Side-chain substitutions in a minibinder against a DUF6970 domain-containing protein

The target was a DUF6970 domain-containing protein from Bacteroidota.

Target sequence: MKKVIVLIIFYTLLFSGCEKNNYDAPGCIKDKIREFTKTVICDSGASVSLYILNGKNVYVFSDGSCGADLGAAVYSEDCYSLGFLGGITGNTIIQGVKFYDKADFVKRIWKN

Starting binder sequence: MDIKDELIELFDYLEKDESLSPYLRRLLFSAKMNAKMLKRNGVPIPDEYKERFKEILMKAHDATDDEEVKEKIWKVVKKLQ

Folding the sequences together gives this model.
């Protein structure tokens, strides 16, 4: 009986160490966030943010800045690539408009 | 080998070349990190990225006196069109 109790406590401690990342996003975007957080280029300053562009949710995956001129990938809520902002190209255009002039920031979904 | 992997390897090689100026080495580091970003996203290299990569590679080509390094650069530039 004592060995079974110790095993149950050990399992409980293992599960308590697994934090839930309940992202407020479509399932395919949740999957992209999960992969992004495992493959970050910068140890800090990376983020995933929700914007509204032309009445639609778009998701901006920014790699931050760690001594590099890194950009941000932009995805539709259906997980289609809409292009990249900034980086070594300095691009500001998504779907034919200046993104930061026309898109409305909604919230930061994740940050490291 | 995928072209994004060839870019990452070449930029990493060039960035570590201490005969190149600090400015150029920082630019090569940034190019390497942008190539890593494109690979992670799994999309074809956009044309504006291809042009910027070629521009940076040509700066390195013109800065080095090593003919083997120049040839390494040319092989990758040709694959970018």
């Amino acid at each position: 009986m004592k060995k079974v109790i110790v095993l149950i406590i050990f399992y409980t401690l293992l599960f308590s160490g697994c934090e839930k990342n309940n992202y407020d996003a479509p399932g395919c975007i949740k999957d992209k966030i999960r992969e992004f957080t495992k493959t970050v280029i910068c140890d800090s300053g990376a983020s995933v943010s929700l914007y509204i562009l032309n009445g639609k949710n778009v998701y901006v995956f920014s790699d931050g800045s760690c001594g590099a001129d890194l950009g941000a990938a932009v995805y539709s809520e259906d997980c289609y690539s809409l292009g990249f902002l900034g980086g070594i190209t300095g691009n500001t255009i998504i779907q034919g408009v200046k993104f930061y002039d026309k898109a409305d920031f909604v919230k930061r979904i994740w940050k490291n | 080998m995928d072209i994004k992997d060839e870019l990452i390897e070449l930029f990493d090689y060039l960035e570590k070349d201490e005969s190149l100026s600090p400015y150029l080495r920082r630019l090569l580091f940034s190019a390497k990190m942008n190539a890593k970003m494109l690979k992670r996203n799994g999309v074809p290299i956009p044309d504006e990225y291809k042009e910027r990569f070629k521009e940076i590679l040509m700066k390195a080509h013109d800065a080095t006196d090593d003919e083997e390094v120049k040839e390494k650069i040319w092989k990758v530039v040709k694959k970018l069109q």

All structures and effects on binding were computed, and none was measured.

1. The first candidate, N41Y in binder helix 2, was classified as reducing predicted affinity. Asn41 had hydrogen-bonded to target Tyr75 and touched Phe84. Tyrosine lay against target Phe36, Phe61, Ala73, Tyr75 and Phe84 and bonded to Asp63 and the Phe61 backbone, while binder Ser30 left target Ala68. The richer contacts did not explain the decline, and the starting design remained the template for further swaps.

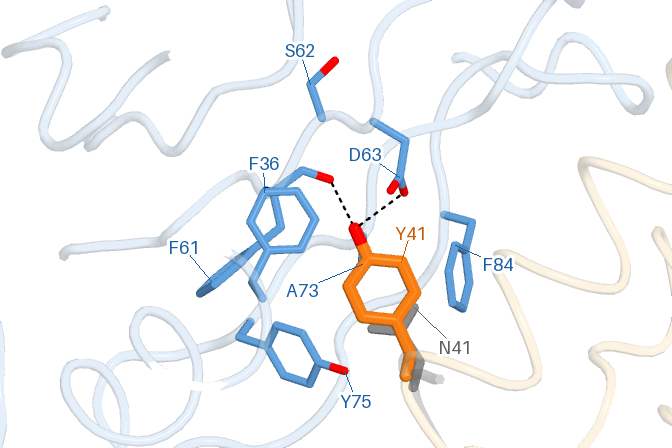
N41Y, with the old side chain in gray, the new one in orange, and target residues including Phe36, Phe61, Asp63, Tyr75 and Phe84 in blue. Only one of the repeated predictions is pictured each time, with dashes for its possible hydrogen bonds; the text counts only contacts that most of the models share.

2. In the modelled complex, Y49L in helix 3 bound far less favorably than the template. Tyr49 had spanned target Phe84, Ile88 and Thr89, whereas leucine missed Phe84. Helix 2 also lost contacts with target Gly67, Ala68 and Tyr75. The aromatic ring's reach probably helped to seat the binder, and tyrosine was retained.

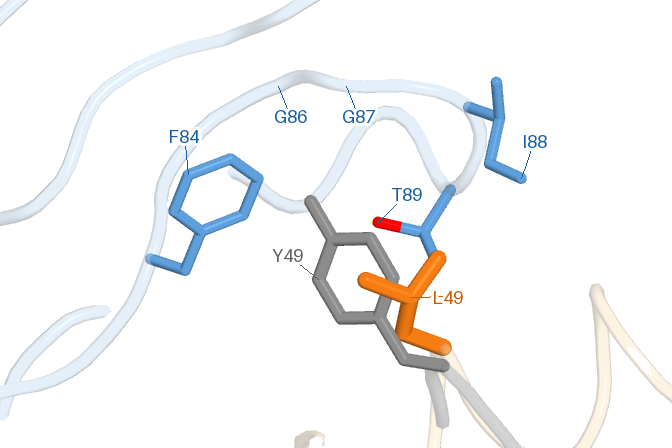
Y49L with target Phe84, Ile88 and Thr89.

3. The K36R candidate was predicted to bind about as strongly as the template. In helix 2, Lys36 had only grazed target Ile41, and arginine rested against it more fully. This modest gain, with the charge conserved, apparently mattered little, and the swap was not adopted.

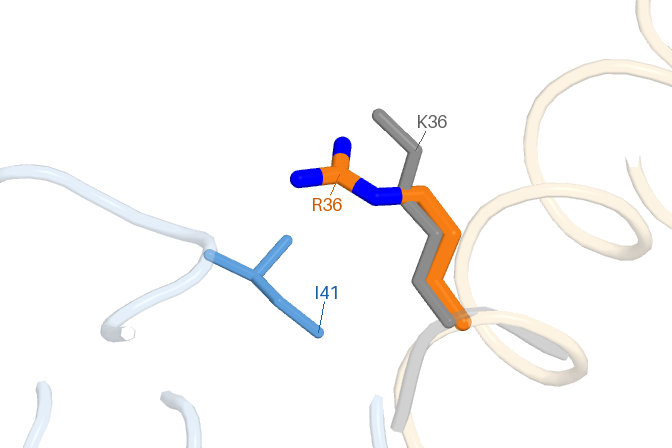
K36R beside target Ile41.

4. For M37Q in helix 2, the prediction was, in a word, better. Glutamine kept methionine's contacts with target Gly71 and Phe84, added Ile41 and Leu70, and hydrogen-bonded to Asp63 and the Gly71 backbone. An amide of similar length probably satisfied polar groups that methionine could not. Although binder Ser30, Asn41 and Pro46 lost contacts, this candidate became the template.

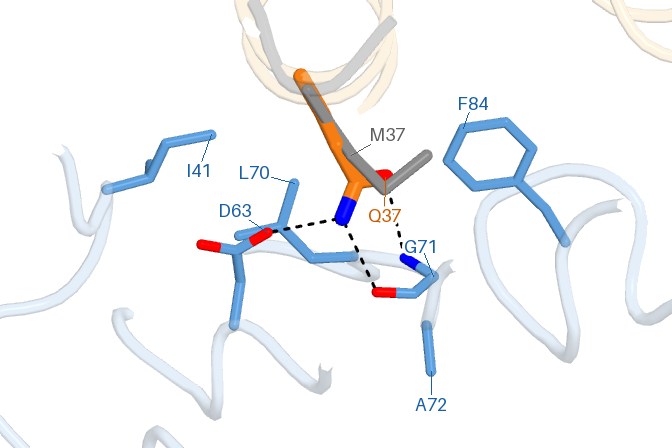
M37Q among target Ile41, Asp63, Leu70, Gly71 and Phe84.

5. Against the new template, S30D in helix 2 was predicted to leave binding essentially unchanged. Aspartate preserved serine's hydrogen bond to the target Asp69 backbone and added packing, but brought like charges together. Binder Arg26 gained a bond to the target Gly67 backbone as Phe29 left that residue. These effects may have cancelled, and the template stood.

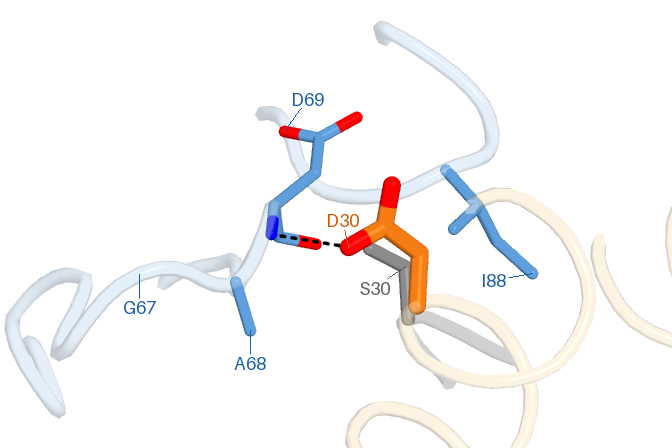
S30D beside target Gly67, Ala68 and Asp69.

6. With F29Y in helix 2, computed binding held steady. Tyrosine covered target Gly67 and Ala68 as phenylalanine had, and added a hydrogen bond to the Cys66 backbone. That bond may merely have replaced one to water, and the swap was set aside.

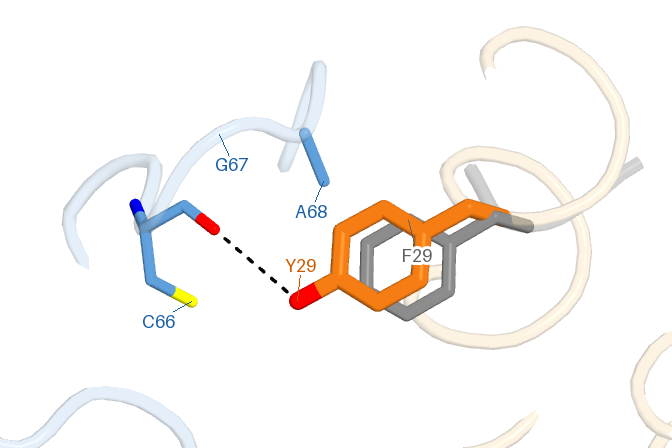
F29Y with target Cys66, Gly67 and Ala68.

7. The combination of F29M in helix 2 with E48L, R52K and F53L in helix 3 was classified as lowering predicted affinity. Met29 lost target Gly67, Lys52 lacked arginine's bond to the Ile88 backbone, and Leu53 scarcely reached Ile88. Binder Asn41, Val43 and Tyr49 all left target Phe84. New contacts, including Leu48 with target Asn91, apparently did not compensate. No single swap could be blamed, and none was kept.

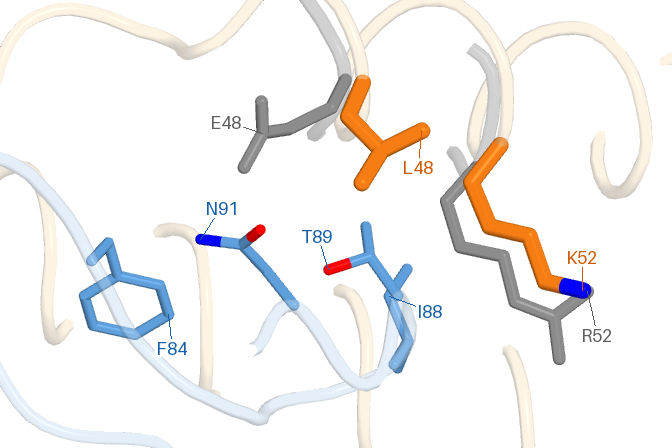
E48L and R52K with target Phe84, Ile88, Thr89 and Asn91.

8. A candidate carrying I3V in helix 1 and S30D, K36V and N41F in helix 2 bound more favorably than the template in the model. Position 3 stayed clear of the target, position 36 still only brushed target Ile41, and Asp30 behaved much as in candidate 5. Whereas Asn41 had touched only target Phe84, phenylalanine also met Phe36, Phe61, Ala73 and Tyr75. Filling this hydrophobic pocket without tyrosine's hydroxyl was a plausible source of the gain, but N41F was not tested alone. All four swaps entered the template.

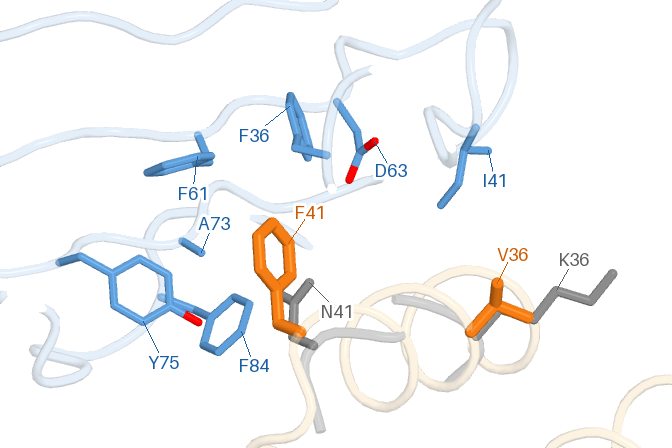
N41F and K36V with target Phe36, Ile41, Phe61, Ala73, Tyr75 and Phe84.

9. The Q37L candidate was expected to bind far less strongly than this template. Leucine retained only target Phe84, giving up Leu70 and the hydrogen bonds to Asp63 and the Gly71 backbone. A nonpolar side chain probably left these polar groups without a partner, and Gln37 stayed.

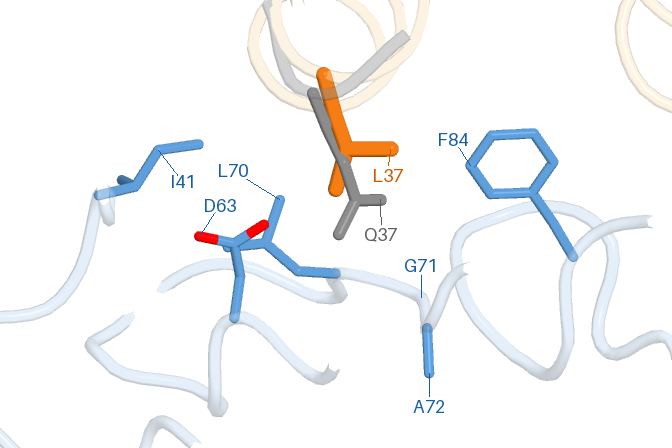
Q37L with target Asp63, Leu70, Gly71 and Phe84.

10. At the same position, the prediction for Q37V came out worse than for the template. The short valine reached only target Leu70 and could make none of glutamine's side-chain hydrogen bonds, while binder Asp30 disengaged from target Asp69. The contacts did not show why valine cost less than leucine. The swap was dropped.

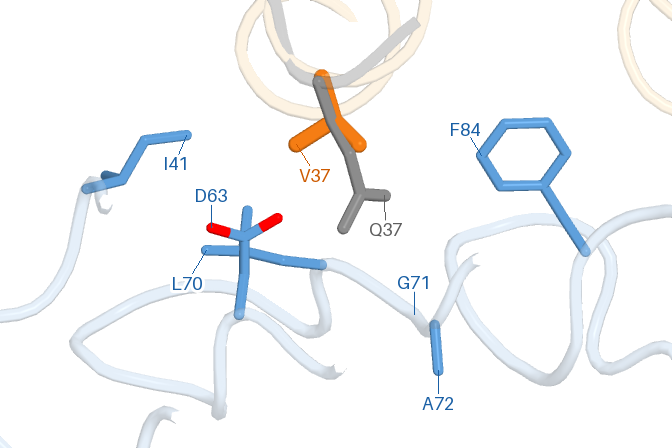
Q37V near target Asp63, Leu70, Gly71 and Phe84.

11. Relative to the template, Y49D was predicted to make a much poorer binder. Aspartate lost tyrosine's contact with target Phe84 and hardly reached Ile88 or Thr89. Binder Val43 also left Phe84, although the Phe41 backbone gained a bond to target Tyr75. A short, charged group seemed ill suited to this largely nonpolar surface, and it was not kept.

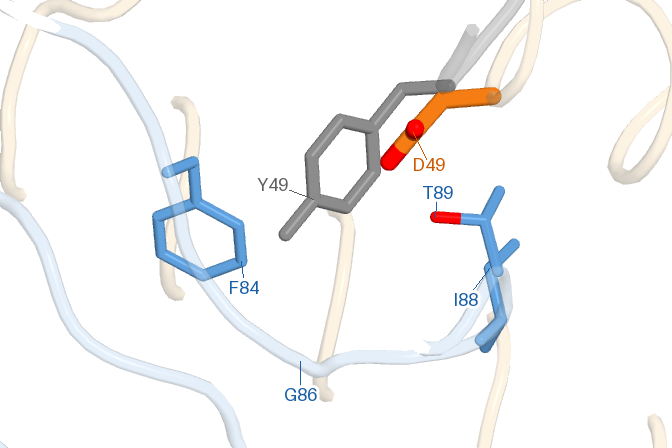
Y49D facing target Phe84, Ile88 and Thr89.

12. With N34F in helix 2, computed binding worsened sharply. Asn34 had bridged the backbones of target Asp69 and Ile88 through hydrogen bonds. Phenylalanine traded these for packing against Phe84, Gly87 and Ile88. The site apparently needed a compact polar link more than added hydrophobic surface, so asparagine remained.

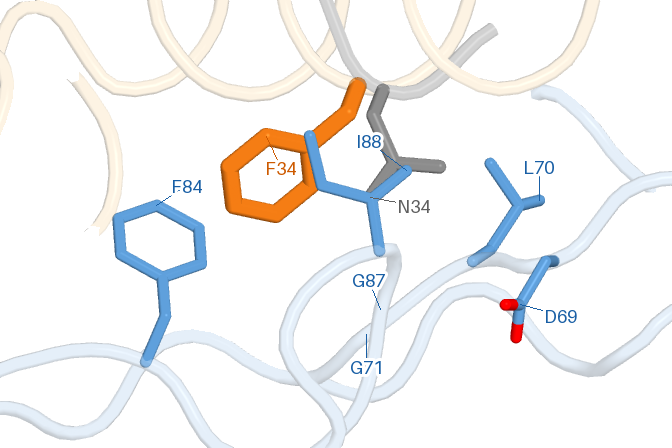
N34F among target Asp69, Phe84, Gly87 and Ile88.

13. Together, R26Q and V36I in helix 2, V43L in the following loop and F53Y in helix 3 were classified as greatly reducing predicted affinity. Gln26, Leu43 and Tyr53 kept their predecessors' contacts with target Gly67, Phe84 and Ile88, respectively. Binder Ile36 and Gln37 gained packing with target Ile41, while Asp30 drew back from Asp69. These small shifts neither explained the drop nor singled out a swap, and the set was discarded.

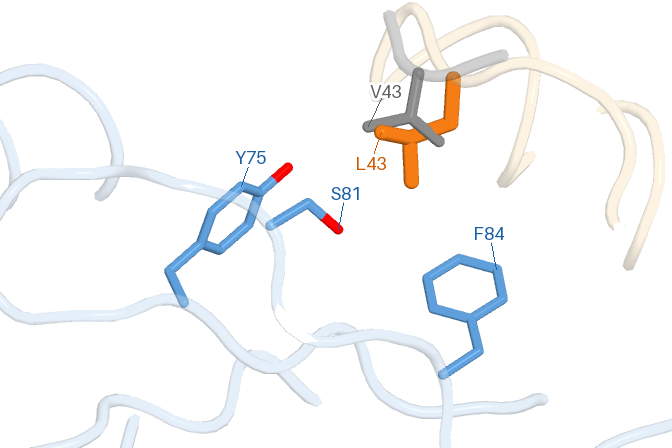
V43L with target Tyr75, Ser81 and Phe84.

14. In the modelled complex, Y49E bound far less favorably than the template. Of tyrosine's partners, glutamate kept only target Thr89. Binder Phe41 lost target Tyr75, and Val43 moved from Phe84 to Tyr75. Like leucine and aspartate, glutamate failed to reach Phe84, which suggested a need for the large ring. Tyr49 was again retained.

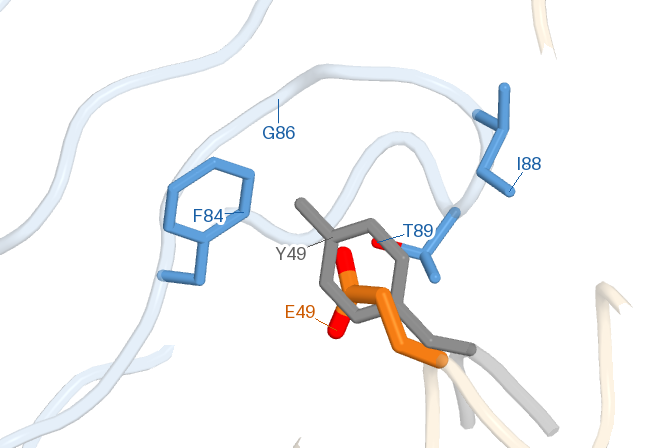
Y49E with target Phe84, Ile88 and Thr89.

15. The A31W candidate was predicted to bind much less strongly than the template. Ala31, in helix 2, had made only glancing contact with target Ile88. Tryptophan pressed against it, but neighboring binder Asp30 lost its contacts with target Asp69, including the backbone hydrogen bond. The bulky indole may have wedged the helix away, and alanine was kept.

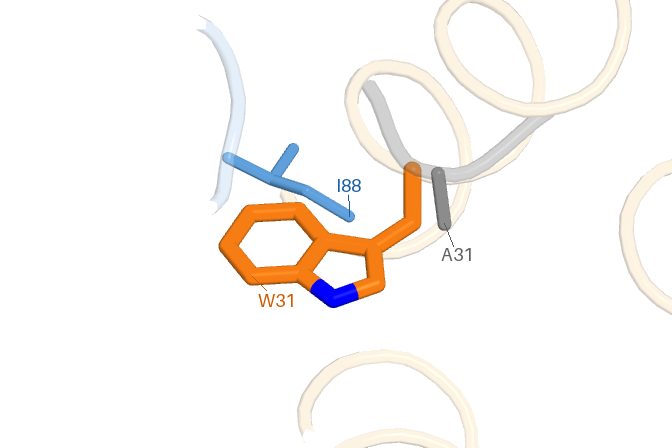
A31W beside target Ile88.

16. The prediction for Q37F was, in short, worse. Phenylalanine lay against target Asp63, Gly71, Ala72 and Phe84 but lacked glutamine's hydrogen bonds. Binder Val36, Arg40 and Pro46 gained contacts, while Asp30 drew back from target Asp69. As with the other nonpolar residues here, packing seemed unable to replace the amide, and the template was unchanged.

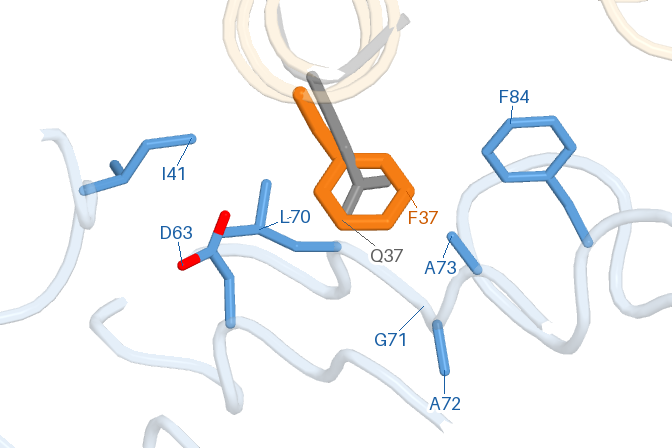
Q37F with target Asp63, Gly71, Ala72 and Phe84.

17. Against the template, R52I in helix 3 was expected to yield a poorer binder. Isoleucine kept contact with target Ile88 and added Thr89, but lost arginine's hydrogen bond to the Ile88 backbone. A long polar side chain may have suited this loop better, and arginine was retained.

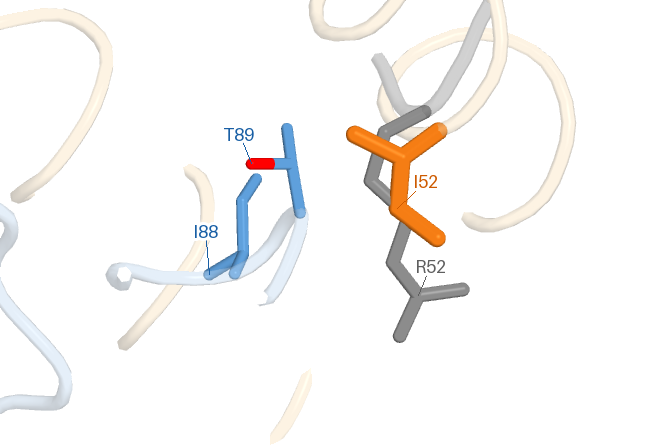
R52I beside target Ile88 and Thr89.

18. With R40W in helix 2, computed binding worsened. Arg40 had contacted target Phe36, Thr39, Val40 and Ile41, bonded to the Thr39 backbone and formed a salt bridge with Asp63. Tryptophan touched only Thr39. Losing both the charge pairing and the flexible reach probably accounted for the decline, and the swap was not adopted.

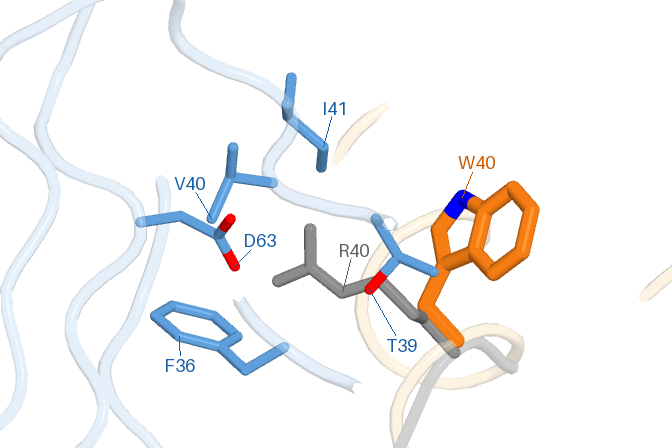
R40W with target Phe36, Thr39, Val40, Ile41 and Asp63.

19. The L38F swap in helix 2 was classified as enhancing predicted affinity. Both residues contacted target Phe84, but with phenylalanine present, binder Tyr49 gained hydrogen bonds to the backbones of target Phe84 and Gly86. Binder Val43 shifted from Phe84 to Tyr75, and Arg52 lost its bond to the Ile88 backbone. The larger ring may have helped by repositioning its neighbors, and it was carried forward.

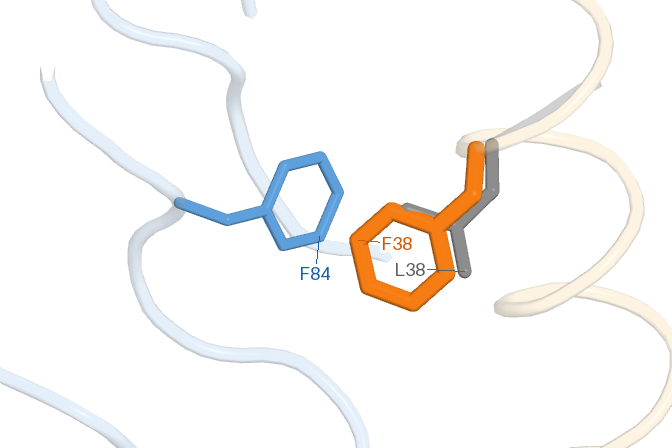
L38F against target Phe84.

Candidate 19 was the best design overall, combining I3V, S30D, K36V, M37Q, L38F and N41F. It had a confidently modelled interface and was predicted to bind far better than the starting design.

Final binder sequence: MDVKDELIELFDYLEKDESLSPYLRRLLFDAKMNAVQFKRFGVPIPDEYKERFKEILMKAHDATDDEEVKEKIWKVVKKLQ

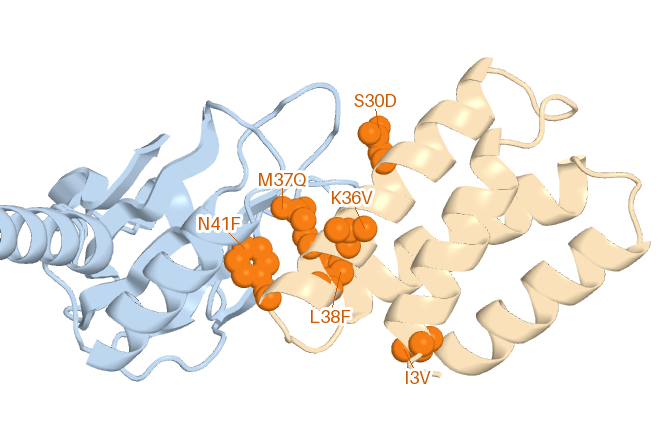
The final complex, with the target in pale blue, the binder in pale orange and side chains that differ from the start as orange spheres.

The predictions favored a binder that met this target with both polar anchors and aromatic packing. In helix 2, the anchors were Asn34 for the target Asp69 and Ile88 backbones, Gln37 for Asp63 and the Gly71 backbone, and Arg40 for Asp63 and the Thr39 backbone. The preferred aromatic residues were binder Tyr49 across target Phe84, Ile88 and Thr89, and Phe38 against Phe84. With less certainty, they included Phe41 in the pocket lined by target Phe36, Phe61, Ala73, Tyr75 and Phe84. Arginine was preferred to isoleucine at binder position 52, although its hydrogen bond was absent from the final model, and positions 29, 30 and 36 tolerated modest changes.

The predictions argued against hydrophobic replacements for the polar anchors, aliphatic or acidic residues at binder position 49, bulk at position 31, and tyrosine at position 41. Added contacts alone were an unreliable guide to predicted affinity, especially when they came at the expense of an anchoring hydrogen bond.